# Mutating a minibinder against a Nocardia ester cyclase

The target was an ester cyclase from Nocardia.

Target sequence: MTRPVDDLIETLYRGLSGDVALLDDVMAPEWGDASSGPASGRAGIERLVAAVNHAFSQFTIVVQTVVDGRGEDGNGMVAVRGEMRGVHEGEWLGVPATGKAVRIRIHEFHEISDGLVIRSWGLEDWFGWLRQVGAVGSDGPGVYEGKPGIS

Starting binder: DDKMYVFLIDGYLVIIFYDAKSGKLYVIIDDEDTGEALTKEEAKKFIEEHPILKEVVDKFGQEPKFLTN

This is the structural model for those sequences.
């Protein structure tokens, strides 16, 4: 029986918003083992969730669009468009607290195997946030090849 | 191999993601100021108007799945 995509994604993002015990229900133990970013492995993503909740009060992730690309066996890719929200009340990425409410676009792609997320690619618009608080100058557009993991 | 391309063009954030296992191509184009995704028709037009995006989409030879509002 294939887990409904909305249930899987809701549980995943409640976990990523701060209820990390929920991640055990939807993320594979080996998730992130190949990643070298701040979310390297299951311990890495759990530390990242804790850190973001420390830096941003009222932190939550709002899921806005889900495209279920899984095959008939329930395995495959699920694409998510959403928005991280919170109030910038701690140091983050070297920027001291600004007290500003933030809304940060996320686009994430999750590979599902046997009902669990085994790998993810992500873009979180932290560069847009840096521009909002005046931490970077304007730059031209770029082209990037993605890597596994949430960046 | 899976591929993710990211562009910032004229105030739009463009993500093109290729899932090699399924052969599916995903496209998202968000207005950076409003946070609203372009409609499918708007996104197709935006890609056609920007050769760098069209080259990437055409490379994979797949009709994109568009993530919209």
């Amino acid at each position: 029986m294939t887990r409904p995509v909305d249930d899987l994604i809701e549980t995943l993002y409640r976990g990523l918003s701060g209820d990390v015990a929920l991640l055990d229900d939807v993320m594979a133990p080996e998730w992130g083992d190949a990643s070298s970013g701040p979310a390297s492995g299951r311990a890495g993503i759990e530390r990242l969730v804790a850190a973001v909740n420390h830096a941003f009060s009222q932190f939550t992730i709002v899921v806005q669009t889900v495209v279920d690309g899984r095959g008939e066996d329930g395995n495959g890719m699920v694409a998510v468009r959403g928005e991280m929200r919170g109030v910038h009340e701690g140091e983050w990425l070297g920027v001291p607290a600004t007290g500003k409410a933030v809304r940060i676009r996320i686009h994430e792609f999750h590979e599902i195997s046997d009902g669990l997320v085994i790998r993810s690619w992500g873009l979180e618009d932290w560069f847009g946030w840096l521009r909002q608080v005046g931490a970077v100058g304007s730059d031209g557009p770029g082209v990037y090849e993605g890597k596994p993991g949430i960046s | 191999d899976d591929k993710m391309y990211v562009f910032l063009i004229d105030g739009y954030l463009v993500i093109i993601f290729y899932d090699a296992k399924s052969g599916k191509l995903y496209v998202i184009i968000d207005d950076e100021d409003t946070g609203e995704a372009l409609t499918k028709e708007e996104a197709k037009k935006f890609i056609e108007e920007h050769p760098i995006l069209k080259e990437v989409v055409d490379k994979f030879g797949q009709e994109p799945k568009f993530l919209t509002n």

Every structure and binding outcome here is a computed prediction, with no experimental measurement behind it.

## Round 1: Tyr26→Ile

Tyr26, on the binder's third strand, lay against target Val67, Ala79 and Phe109. After Tyr26→Ile, the interface was predicted to be less stable than that of the starting design. The variant could not be placed reliably on the target. A short, branched side chain probably could not cover this hydrophobic patch as the ring had.

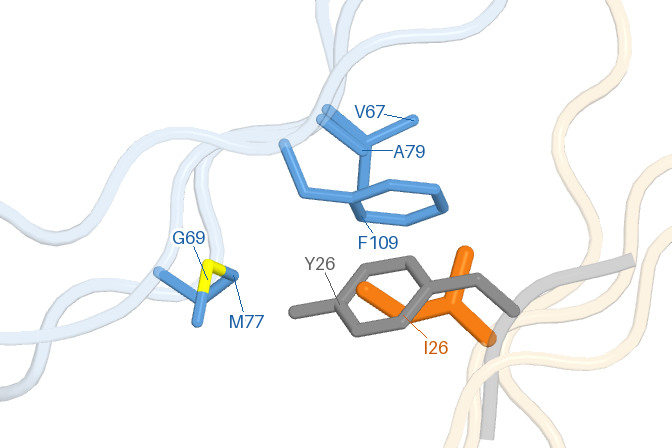
Tyr26→Ile near target Val67, Ala79 and Phe109, with the old side chain in gray, the new one in orange and target residues in blue. The close-ups each come from a single predicted structure, whose polar contacts are dashed; only those that persist from model to model count as bonds in the text.

## Round 2: Lys21→Ala

Lys21, in a binder loop, formed a salt bridge with target Glu111 while sitting near the like charge of target Arg119. Lys21→Ala gave a worse predicted binder, with no well-defined binding mode. The ion pair was presumably worth more than any relief from the nearby arginine.

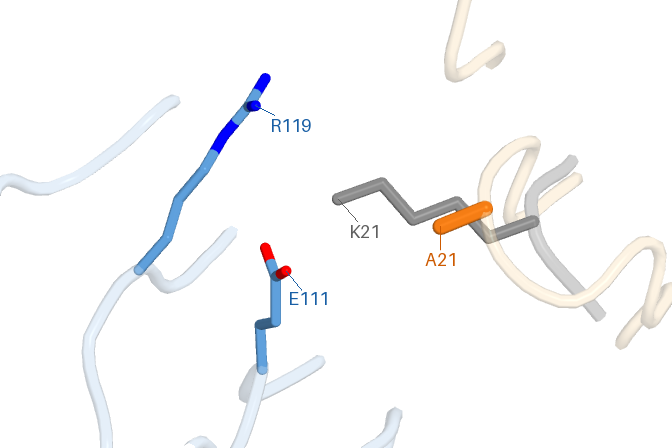
Lys21→Ala beside target Glu111 and Arg119.

## Round 3: Asp30→Ala

From the binder's third strand, Asp30 made salt bridges to target Arg81 and Arg105 and a hydrogen bond to target His107. The Asp30→Ala variant was modelled as a weaker binder than the current lead, still the starting design. Its placement was uncertain, but a methyl group can make none of those polar interactions, which likely accounted for the loss.

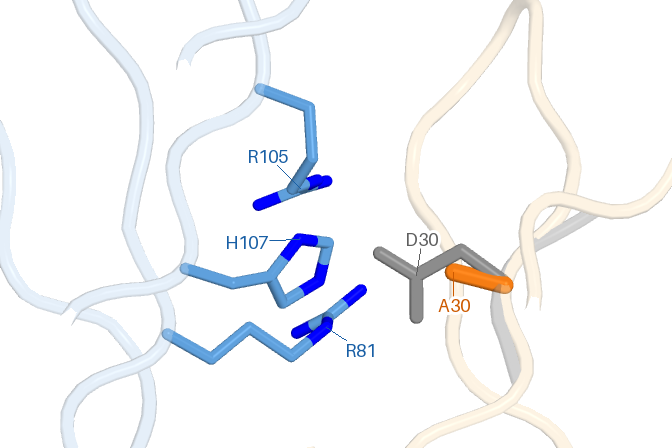
Asp30→Ala, overlaid on the earlier design's pose, with target Arg81, Arg105 and His107.

## Round 4: Lys24→Ser

Lys24, also on the binder's third strand, hydrogen-bonded to the backbone of target Gly69. When Lys24→Ser was introduced, the predicted complex was about as tight as before, and the mutation was not kept. The serine found no lasting partner on the target, suggesting that the lysine's hydrogen bond had contributed little.

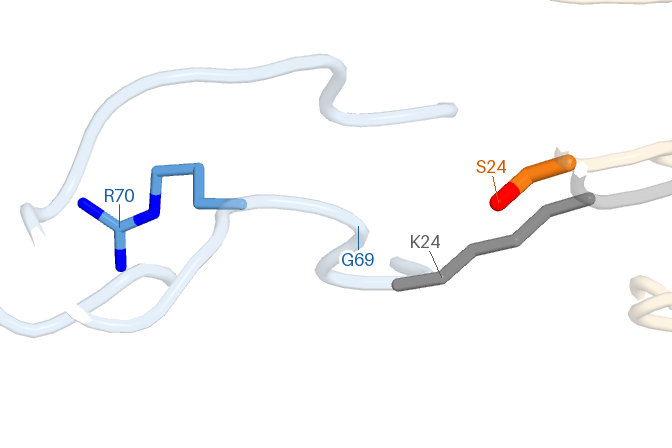
Lys24→Ser near target Gly69 and Arg70.

## Round 5: Met4→Arg

Met4, on the binder's first strand, shared a main-chain hydrogen bond with target Gly146. The computed verdict on Met4→Arg was neutral, so methionine stayed.

The arginine hydrogen-bonded to the backbone of target Gly122 instead. Binder Asp2 also gained a salt bridge to target Arg119, and binder Leu67 reached target Val80. These additions may only have offset the cost of confining a flexible, charged side chain.

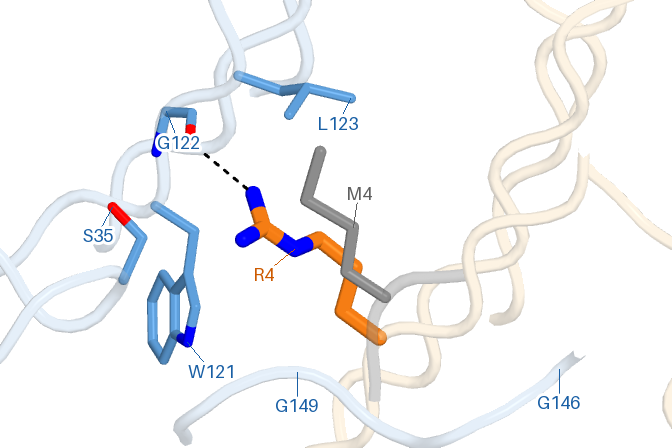
Met4→Arg among target Trp121, Gly122, Leu123 and Gly146.

## Round 6: Asp30→Gln

This mutation put a longer, neutral amide where the binder's carboxylate had engaged target Arg81, Arg105 and His107. The modelled interface after Asp30→Gln was less stable, and no dependable arrangement of the two chains emerged. Glutamine can form hydrogen bonds but not salt bridges, so polarity alone seemed insufficient, and its extra length may also have hurt.

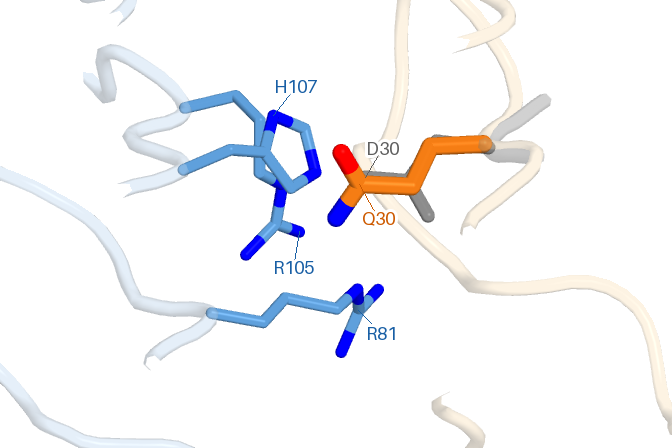
Asp30→Gln, superimposed on the earlier design's pose, with target Arg81, Arg105 and His107.

## Round 7: Leu67→Val

Leu67, in the binder's C-terminal loop, rested on the target's Thr65, Val67 and Ala79. Leu67→Val made a better binder in the prediction, and this variant became the current lead.

The new valine still touched target Thr65 and Val67 but traded Ala79 for Arg81. The binder shifted on the target, and its Glu32 lost a salt bridge to target Arg131. The shorter side chain may have let the tail settle more comfortably, though the shift made it hard to credit any one contact.

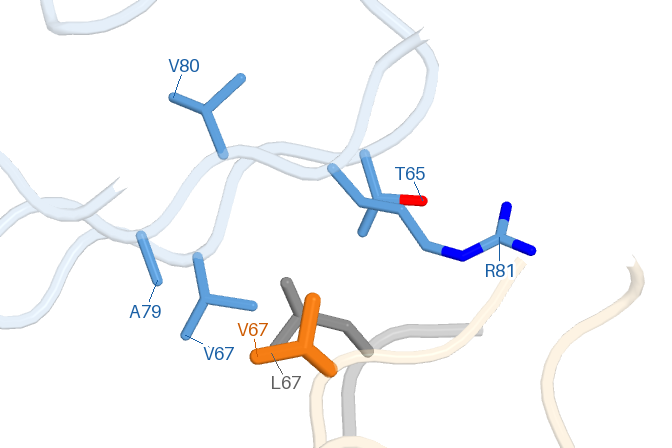
Binder Leu67→Val against target Thr65, Val67, Ala79 and Arg81.

## Round 8: Met4→Leu

In the shifted complex, binder Met4 leaned on target Phe109. The Met4→Leu variant was predicted to bind more weakly than the current lead and had no clear position on the target. Methionine and the previously tolerated arginine both have long, flexible stems, so leucine's earlier branching may have been awkward here.

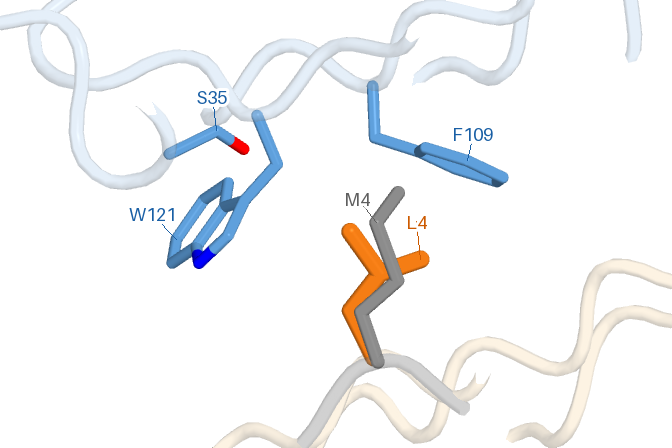
Met4→Leu near target Ser35, Phe109 and Trp121.

## Round 9: Phe17→Ile

Phe17, on the binder's second strand, nestled among target Met77, Phe109 and Trp121. With Phe17→Ile introduced, the computed complex was far weaker. Its geometry was too uncertain to read contacts from. A site built from a methionine and aromatic rings probably needed a broad, flat partner, which isoleucine could not supply.

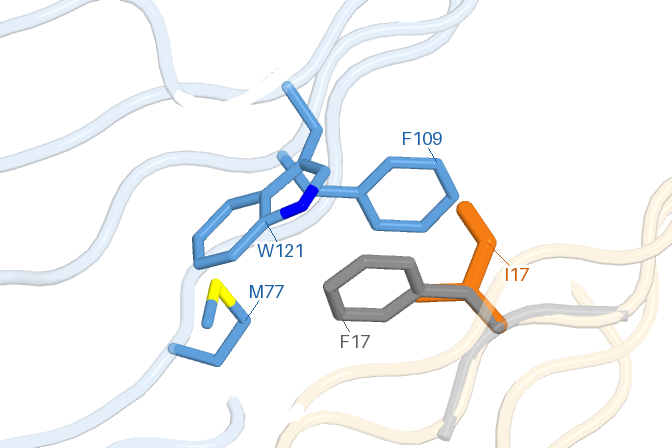
Phe17→Ile, overlaid on the earlier design's pose, with target Met77, Phe109 and Trp121.

## Round 10: Val6→Gly

Val6, on the binder's first strand, contacted target Leu123. The verdict on Val6→Gly was a large predicted gain, and it was carried forward alongside Leu67→Val.

The glycine only grazed target Leu123, Gly142, Val143 and Tyr144, but nearby binder Met4 now packed against target Trp121, Gly122 and Leu123. Binder Lys24 lost its hydrogen bond to target Gly69, and binder Tyr26 lost a contact with target Met77. Glycine usually destabilizes a strand, so the likely benefit was room: without the valine, the methionine could lie closer to the target.

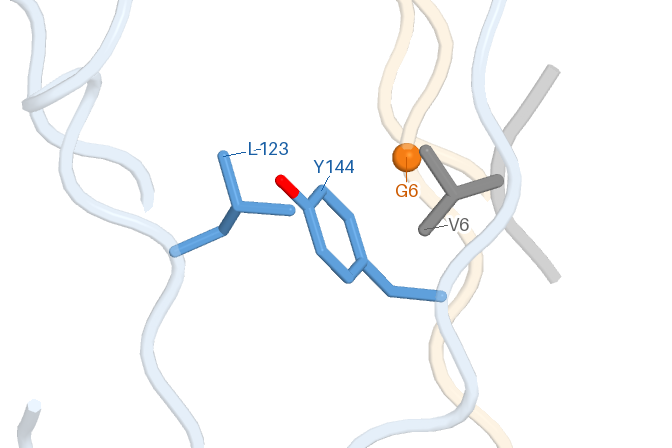
Val6→Gly beside target Leu123 and Tyr144.

## Round 11: Ala37→Ser

Ala37, in a binder loop, sat against target Arg81. After Ala37→Ser, the interface was expected to be less stable, even though the serine hydrogen-bonded to that arginine. The contacts alone did not explain this. Perhaps the new bond failed to repay the cost of stripping water from the hydroxyl.

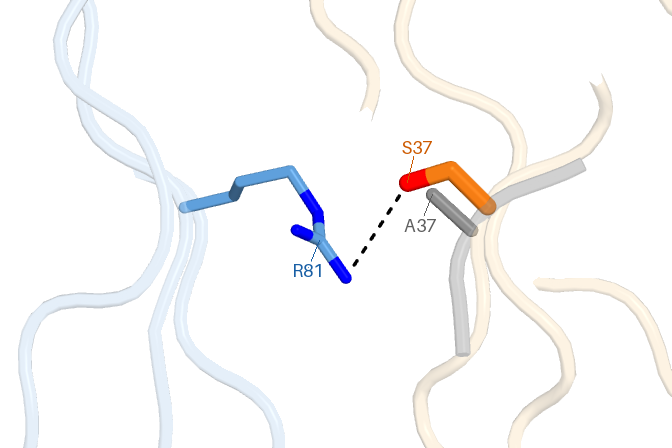
Ala37→Ser next to target Arg81.

## Round 12: Asp30→Glu

Binder Asp30 still paired with target Arg81 and Arg105 and hydrogen-bonded to target His107. Asp30→Glu, which kept the charge and added a methylene, gave a far worse predicted binder. No trustworthy bound structure resulted. Taken with the alanine and glutamine variants, this suggested that the site required a negative charge held at aspartate's reach.

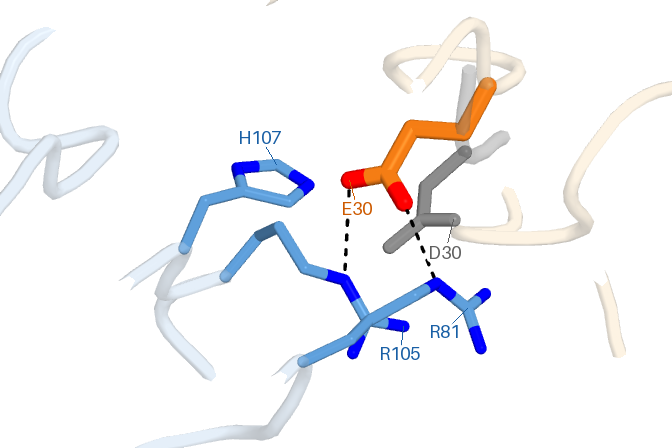
Asp30→Glu among target Arg81, Arg105 and His107.

## Round 13: Tyr26→Glu

In the current lead, binder Tyr26 covered target Ala79 and Phe109. The Tyr26→Glu variant was computed to be a far weaker binder and did not dock convincingly. Like isoleucine, glutamate removed the ring, and it probably added the penalty of pressing a charge onto a nonpolar surface.

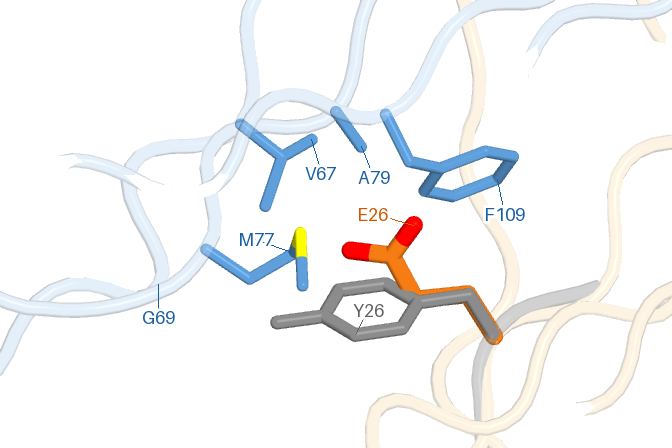
Tyr26→Glu, superimposed on the earlier design's pose, with target Met77, Ala79 and Phe109.

## Round 14: Ile15→Thr

Ile15, on the binder's second strand, touched target His107, Phe109 and Leu123. When Ile15→Thr was introduced, the predicted complex was far tighter, and the variant became the current lead.

Threonine kept the packing against target His107 and Phe109 and added a hydrogen bond to the histidine. Binder Leu8 picked up target Phe127, and binder Ile28 reached target Phe109. Meanwhile, binder Met4 lost its main-chain bond to target Gly146, and binder Phe7 parted from target Val143. Threonine likely suited the spot because it kept a β-branched shape while offering the histidine a polar partner.

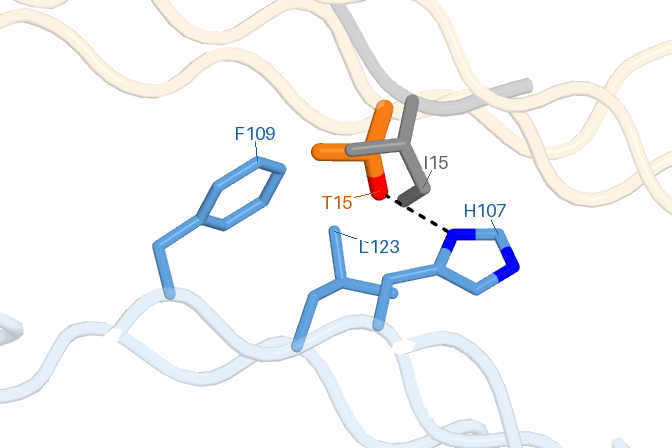
Ile15→Thr facing target His107, Phe109 and Leu123.

## Round 15: Phe17→Ser

The ring of binder Phe17 remained among target Met77, Phe109 and Trp121. The computed verdict on Phe17→Ser was a loss.

Serine touched target Phe109 and hydrogen-bonded to Trp121 but no longer reached Met77, which binder Tyr26 now contacted. Binder Asp2 drew away from target Trp121 and Glu111, and binder Met4 from target Leu123. As with isoleucine, the missing aromatic surface was the probable cause, and a hydrogen bond did not appear to replace it.

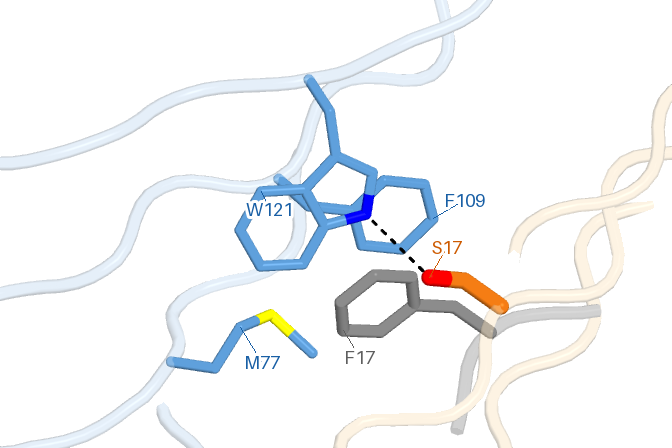
Phe17→Ser among target Met77, Phe109 and Trp121.

## Round 16: Tyr26→Phe

This mutation removed only the hydroxyl from the binder ring lying on target Ala79 and Phe109. After Tyr26→Phe, the modelled interface was about as stable as before, and tyrosine was retained. Phenylalanine preserved those contacts and added target Met77. Set beside the isoleucine and glutamate results, this pointed to the ring as the useful part.

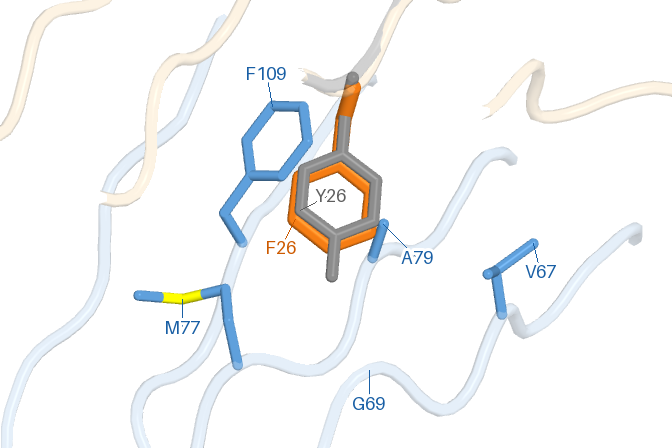
Tyr26→Phe near target Met77, Ala79 and Phe109.

## Round 17: Ile28→Pro

Ile28, on the binder's third strand, packed against target Arg81, His107 and Phe109. The Ile28→Pro variant was predicted to be a weaker binder than the current lead.

Proline held on to target His107 and Phe109 but lost Arg81. Binder Asp30 gave up its salt bridge to target Arg105, which instead bonded to the backbone of binder Gly11 and Asp30. Farther off, binder Tyr26 gained target Val67, binder Met4 lost target Leu123, and binder Glu32 moved away from target Asp125. Proline lacks a backbone NH and fits strands poorly, so it may have distorted the segment that positioned Asp30.

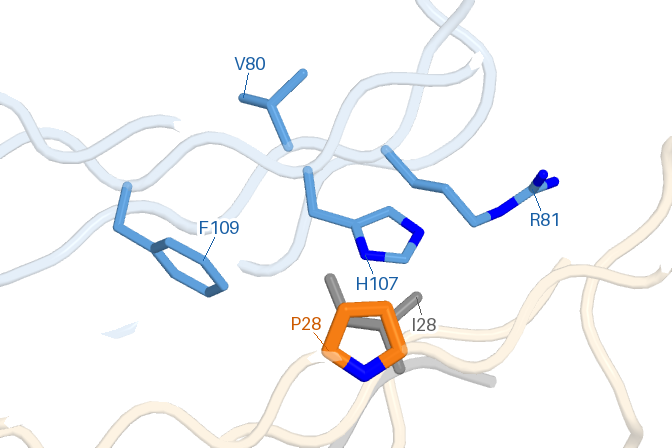
Ile28→Pro beside target Val80, Arg81, His107 and Phe109.

## The design with Val6→Gly, Ile15→Thr and Leu67→Val

The best design overall was the lead from round 14, which carried these three mutations. It was predicted to bind far better than the starting design, and its interface was modelled with confidence.

Final binder: DDKMYGFLIDGYLVTIFYDAKSGKLYVIIDDEDTGEALTKEEAKKFIEEHPILKEVVDKFGQEPKFVTN

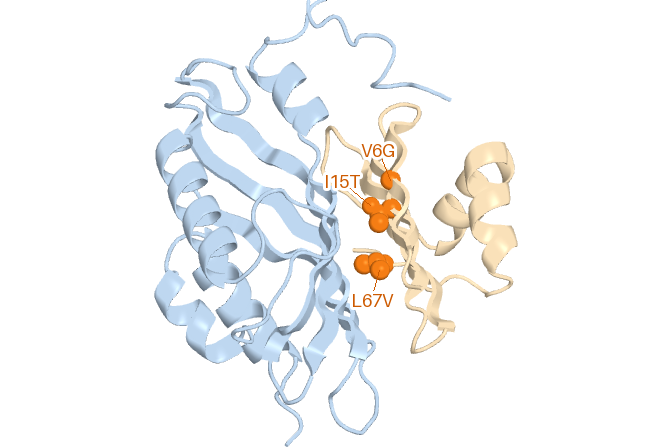
The whole final complex, with the target in pale blue, the binder in pale orange and the side chains that differ from the start as orange spheres.

## What this target wants from a binder

The predictions favored aromatic rings on the target's hydrophobic strand surface: phenylalanine at binder position 17 against target Met77, Phe109 and Trp121, and tyrosine or phenylalanine at binder position 26 against target Ala79 and Phe109. On the adjoining polar patch they favored aspartate at binder position 30, engaging target Arg81, Arg105 and His107, and threonine at binder position 15, bonding to the same histidine. Binder Ile28 spanned the two patches, and binder Lys21 supplied a positive partner for target Glu111.

Elsewhere on the binder, less bulk was preferred, with valine over leucine at position 67 and glycine over valine at position 6, the latter apparently making room for a long, flexible Met4. Binder position 24 tolerated serine in place of lysine.

The models argued against replacing either ring with the aliphatic, polar or charged residues tried, neutralizing or lengthening Asp30, and removing the charge of Lys21. They also disfavored leucine at binder position 4 and proline at 28. A new hydrogen bond was no guarantee of better predicted binding: serines at binder positions 17 and 37 each made one, and both fared worse than the nonpolar residues they replaced.